The starting design is a 66-residue helical minibinder aimed at a SixA phosphatase family protein from Candidatus Trichorickettsia mobilis.

Target: MKRIILMRHAAATKSSSVSDFNSQLNGMGESQAIAAGNFIANLGIDQVLVSPTKRTTQTLSIILQQVEIPEIESVRALYESSSSKIIEIISGTADNINNLMILGHNPTIYQLVLELAQNSSKEYERMLTTTMSTAQIVVIEFTDLVDWRKISLQLGKGSITHIFNPNLELGEN

Starting binder: MEKWEREFLDALDDLEDPALVRELREAFDREGGSPKMRSIFKLIAVLIQDGAPEDQIAEIFRQARS

The binder's third and fourth helices lie against a target helix and the loop and strand that follow it. Binder L43 nestles among target L60, S61, L64 and I72, while binder S39 and K42 hydrogen-bond to the loop's backbone. Every structure and effect on binding here comes from computation, not experiment.

## Variant 1: Q63M

Q: How does Q63M, in the fourth helix, affect recognition of the target?

A: Predicted recognition improves greatly. Glutamine only grazes target S61 and Q65, whereas methionine rests against Q58, S61 and I62 and makes a backbone hydrogen bond to Q65. Its flexible, nonpolar chain probably fills this patch better. Nearby, binder E59 gains bonds to target K54 and Q58, though binder R38 loses its salt bridge to target E68. This becomes the running best.

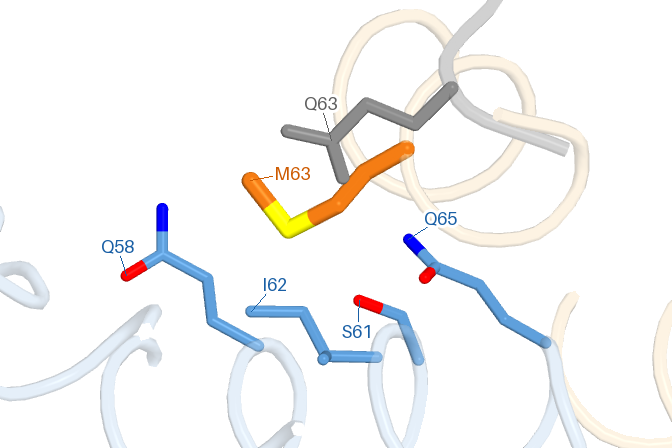
Q63M, with the old side chain in gray, the new in orange, and target Q58, S61, I62 and Q65 in blue. Throughout, dashed lines are the polar contacts of just the one model drawn; only those that persist from model to model count as bonds in the text.

## Variant 2: M63R

Q: How would binding shift with M63R?

A: It is predicted to weaken. Arginine forms a salt bridge with target E30 and still touches I62, but leaves Q58, S61 and Q65. The charge pair apparently cannot replace methionine's fit, so M63 stays.

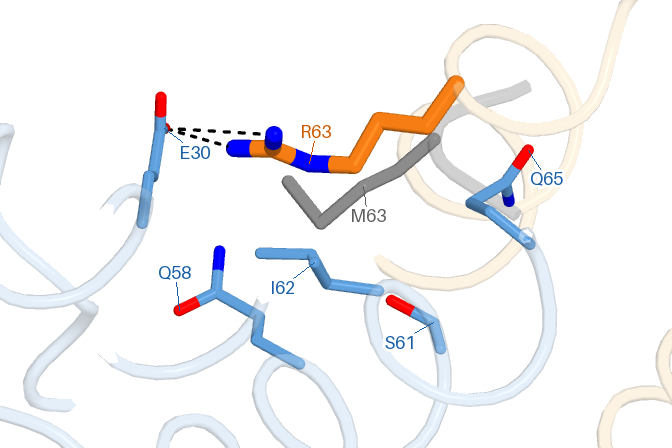
M63R beside target E30, Q58, S61, I62 and Q65.

## Variant 3: D50K

Q: What happens when the third helix carries D50K?

A: Modelled binding deteriorates. Aspartate hydrogen-bonds to S74 on the target strand, which lysine merely brushes, and binder E59 loses its bonds to target K54 and Q58. A short hydrogen-bond acceptor seems better suited, and D50 stays.

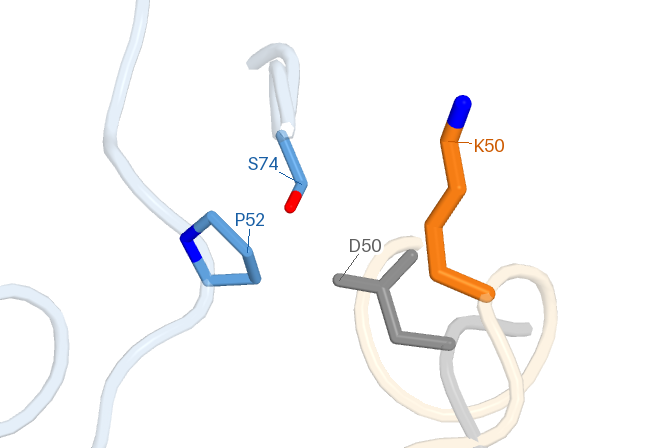
D50K near target P52 and S74.

## Variant 4: K42R

Q: What does K42R do to recognition?

A: Predicted recognition looks essentially the same. Both long, positive side chains hydrogen-bond to the backbone of target P70 and pair with E71. The running best keeps lysine.

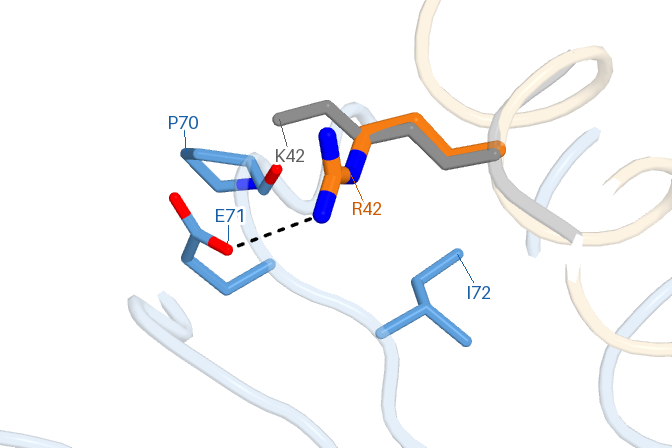
K42R with target P70, E71 and I72.

## Variant 5: L47E/I60L

Q: How would binding respond to L47E/I60L?

A: It is expected to weaken. Binder position 47 still meets target T57, now with a charged group, while leucine at 60 touches T57 as well as Q58. Partly burying a carboxylate may be costly, but neither change is tested alone. Both are dropped.

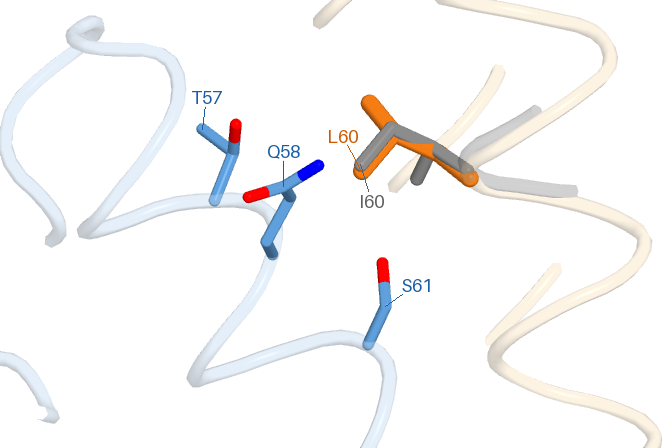
I60L beside target T57, Q58 and S61.

## Variant 6: P35K

Q: What happens to binding with P35K, at the start of the third helix?

A: Computed binding stays level. Lysine leans on target E68, which proline only skims, but forms no salt bridge with it. Proline is retained.

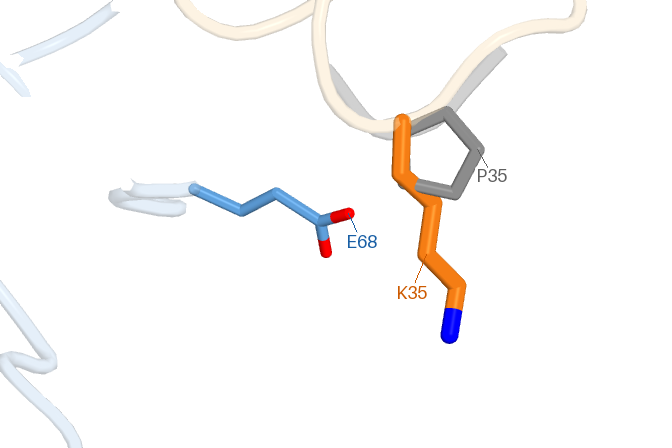
P35K next to target E68.

## Variant 7: K42H/L43M

Q: How does K42H/L43M affect recognition?

A: Predicted recognition suffers badly. Histidine reaches the backbone of target I72 but gives up lysine's bonds to P70 and E71. Methionine stays against target L60, S61 and L64, trading I72 for T57. Either change could be responsible, and neither is kept.

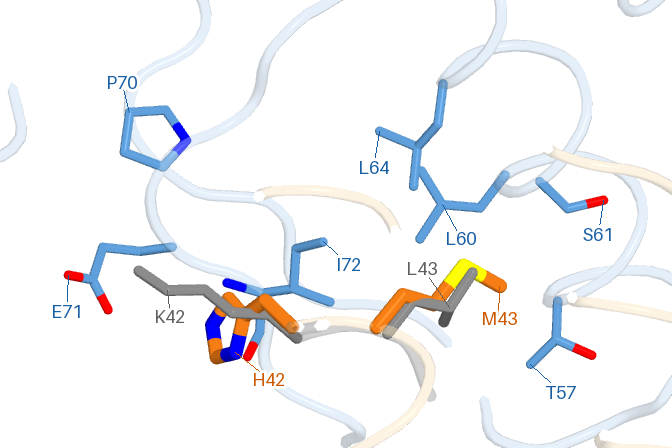
K42H/L43M among target T57, L60, S61, L64, P70, E71 and I72.

## Variant 8: Q56D/F61Y

Q: How would binding shift if the fourth helix took on Q56D/F61Y?

A: It is predicted to strengthen. Aspartate keeps glutamine's contact with target K54 and adds a salt bridge to it. Neither aromatic residue at binder position 61 steadily touches the target. The charge pair is a plausible explanation, though no variant separates the changes. Both enter the running best.

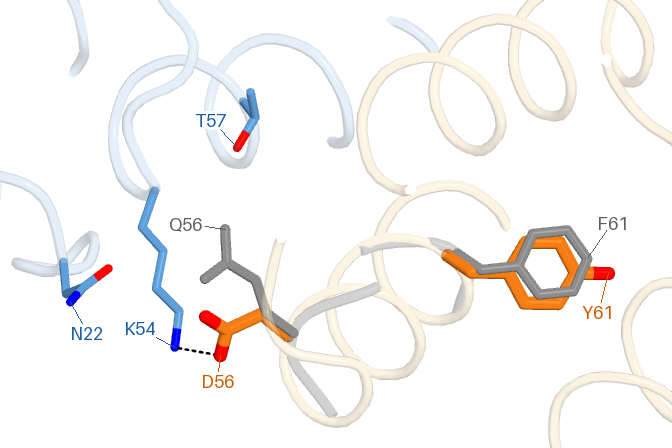
Q56D/F61Y with target N22, K54 and T57.

## Variant 9: D50T/M63E

Q: What happens when the binder carries D50T/M63E?

A: Modelled binding deteriorates. Threonine loses the hydrogen bond to target S74, and glutamate abandons methionine's contacts with Q58 and I62, scarcely reaching Q65. Binder K42 also loses its salt bridge to target E71. Either change may contribute, and both are discarded.

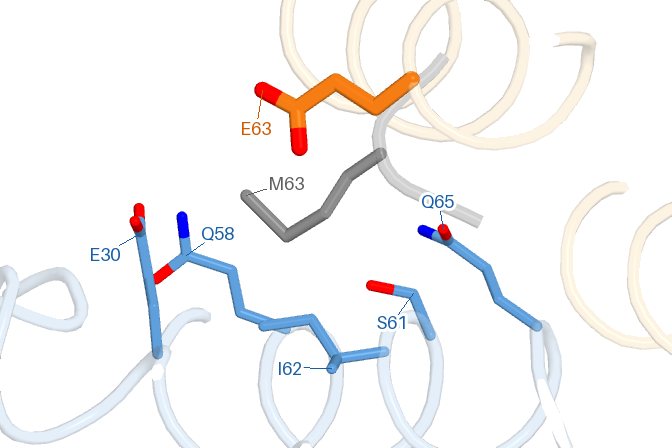
M63E near target E30, Q58, S61, I62 and Q65.

## Variant 10: E59F

Q: What is the effect of E59F on recognition?

A: Predicted recognition suffers. Glutamate pairs with target K54 and hydrogen-bonds to Q58, while phenylalanine simply lies against Q58. This spot seems to call for a polar partner, so E59 stays.

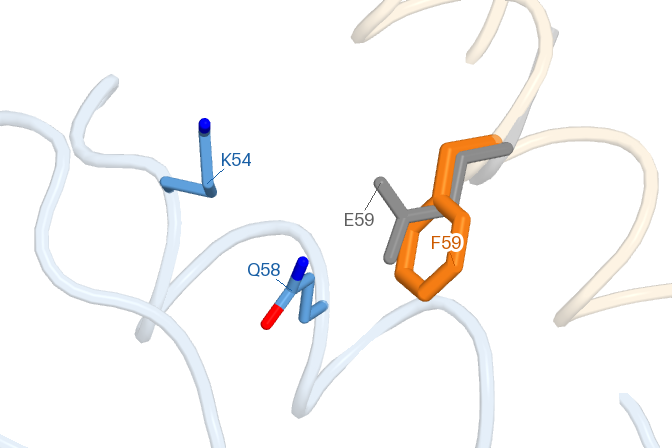
E59F facing target K54 and Q58.

## Variant 11: K36I/I60L

Q: How would binding respond to K36I/I60L?

A: It is expected to weaken sharply. Isoleucine at 36 loses lysine's hydrogen bond to the backbone of target Q65 and only skims L64 through E68. Leucine at 60 moves from target Q58 to T57 and S61. The bonds from binder K42 to target E71 and binder E59 to target Q58 also disappear. The pair is dropped.

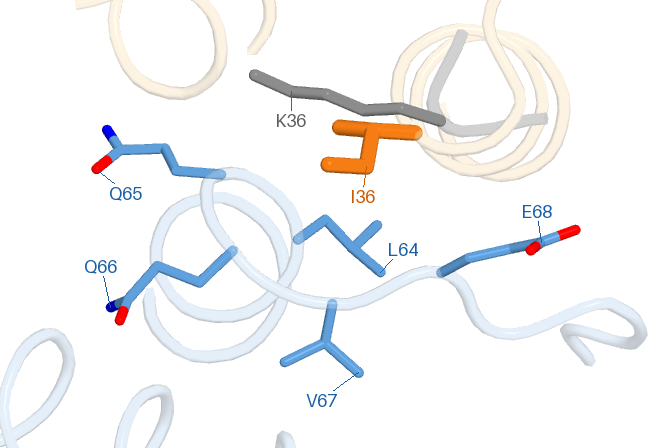
K36I alongside target L64 through E68.

## Variant 12: K36I

Q: What happens to binding with K36I alone?

A: Computed binding stays level. Isoleucine leaves target Q65 and settles against E68, so lysine's hydrogen bond looks dispensable. The previous loss therefore probably comes from I60L or from the combination. The running best keeps K36.

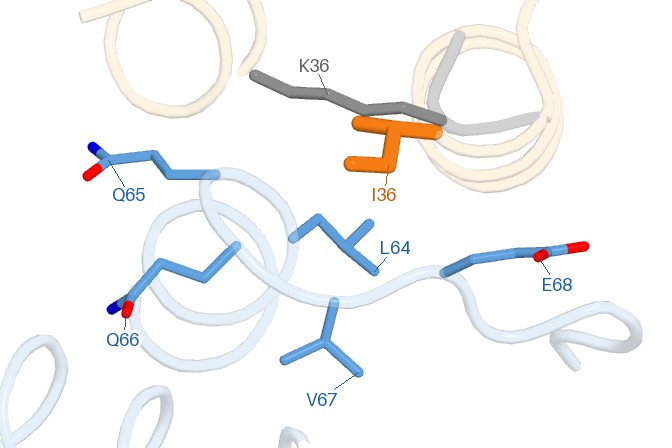
K36I by itself, near target L64 through E68.

## Variant 13: D13N

Q: How does D13N, in the first helix, affect recognition?

A: Predicted recognition is about the same. Neither residue has lasting contact with the target, which probably explains why removing the charge matters little. D13 remains.

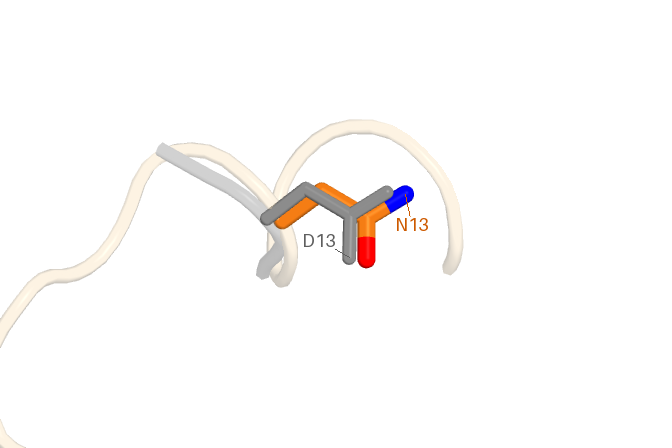
D13N, with no target residue close enough to draw.

## Variant 14: L43M/E59K

Q: How would binding shift with L43M/E59K?

A: It is predicted to weaken greatly. Methionine touches target L60, S61 and L64, as leucine does. Lysine loses glutamate's bonds to target K54 and Q58 and turns to Q24. Repulsion from K54 is plausible, but L43M appears in both this loss and that of variant 7, so it may also contribute. Neither change is kept.

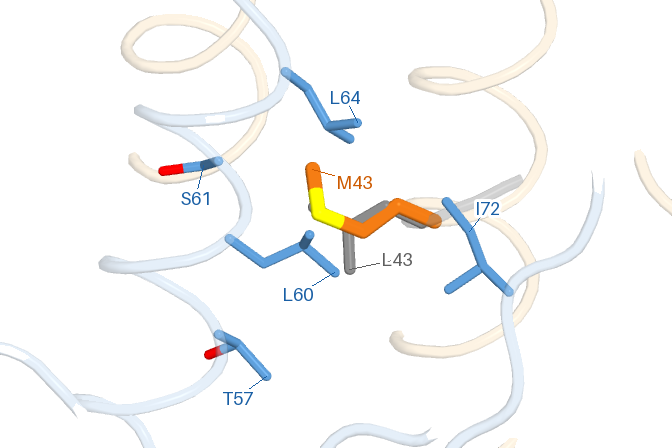
L43M amid target T57, L60, S61, L64 and I72.

## Variant 15: L43N

Q: What happens when the binder carries L43N?

A: Modelled binding deteriorates severely. Asparagine touches target L64 and I72 but loses L60 and S61, and binder S39 slips off target L64. A small polar amide probably covers this hydrophobic patch poorly. Leucine stays.

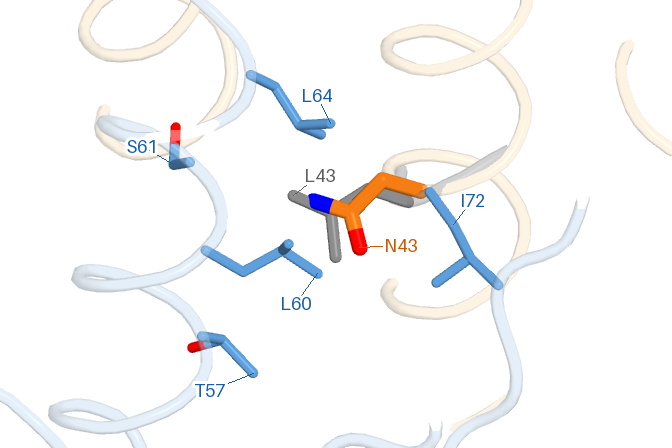
L43N amid target T57, L60, S61, L64 and I72.

## Variant 16: E59Q

Q: What does E59Q do to recognition?

A: Predicted recognition is essentially unchanged. Glutamine gives up the salt bridge but hydrogen-bonds to both target K54 and Q58. Alongside E59F, this suggests that polar bonding matters more here than negative charge. Glutamate is retained.

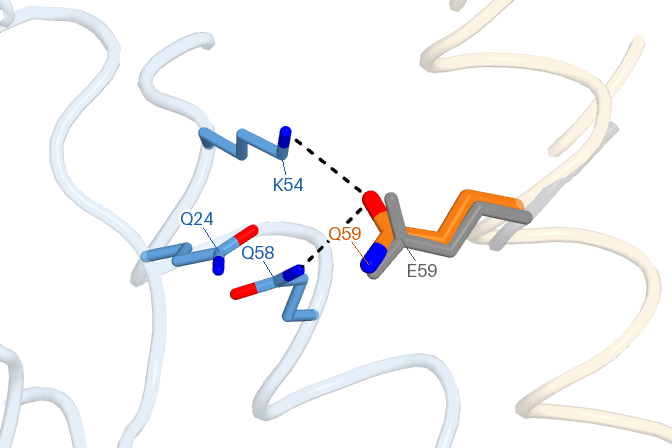
E59Q with target Q24, K54 and Q58.

## Variant 17: V21I

Q: How would binding respond to V21I, in the second helix?

A: It is not expected to shift. Neither valine nor the slightly larger isoleucine steadily touches the target. V21 remains.

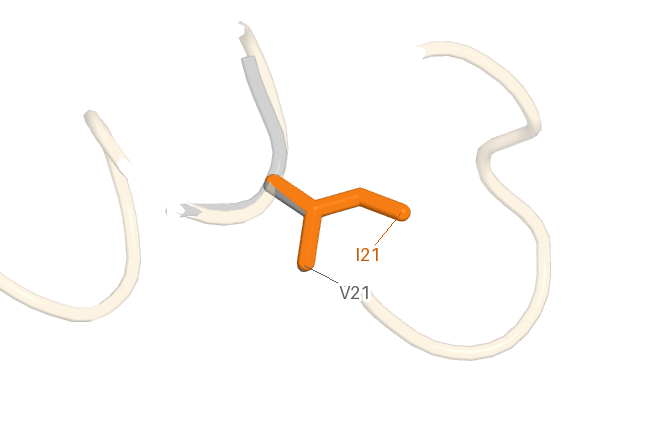
V21I, with no target residue near enough to show.

## What the target wants

The overall best is variant 8, which carries Q56D/F61Y/Q63M. It is predicted to bind far better than the start, with a confidently modelled interface.

Final binder: MEKWEREFLDALDDLEDPALVRELREAFDREGGSPKMRSIFKLIAVLIQDGAPEDDIAEIYRMARS

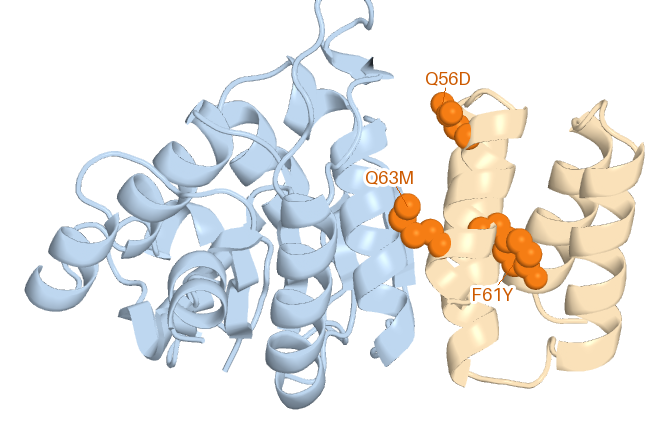
The final complex, with the target pale blue, the binder pale orange and the changed side chains as orange spheres.

The predictions favor nonpolar side chains along the target helix: leucine at binder position 43, against target L60, S61 and L64, and methionine at 63, against Q58 and I62. Binder L47 and I60 seem worth keeping, though they are only changed in pairs.

Around this core, the predictions favor matched polar partners. Target K54 and Q58 suit glutamate or glutamine at binder position 59, and K54 probably suits aspartate at 56, a change made only together with F61Y. Target S74 suits aspartate at 50, and target P70 and E71 suit lysine or arginine at 42. Binder positions 13, 21, 35 and 36 tolerate the single changes tried.

The predictions argue against asparagine at binder position 43, arginine at 63, lysine at 50 and phenylalanine at 59. L43M, I60L, E59K, K42H, L47E, D50T and M63E also warrant caution, though each appears only in a losing pair.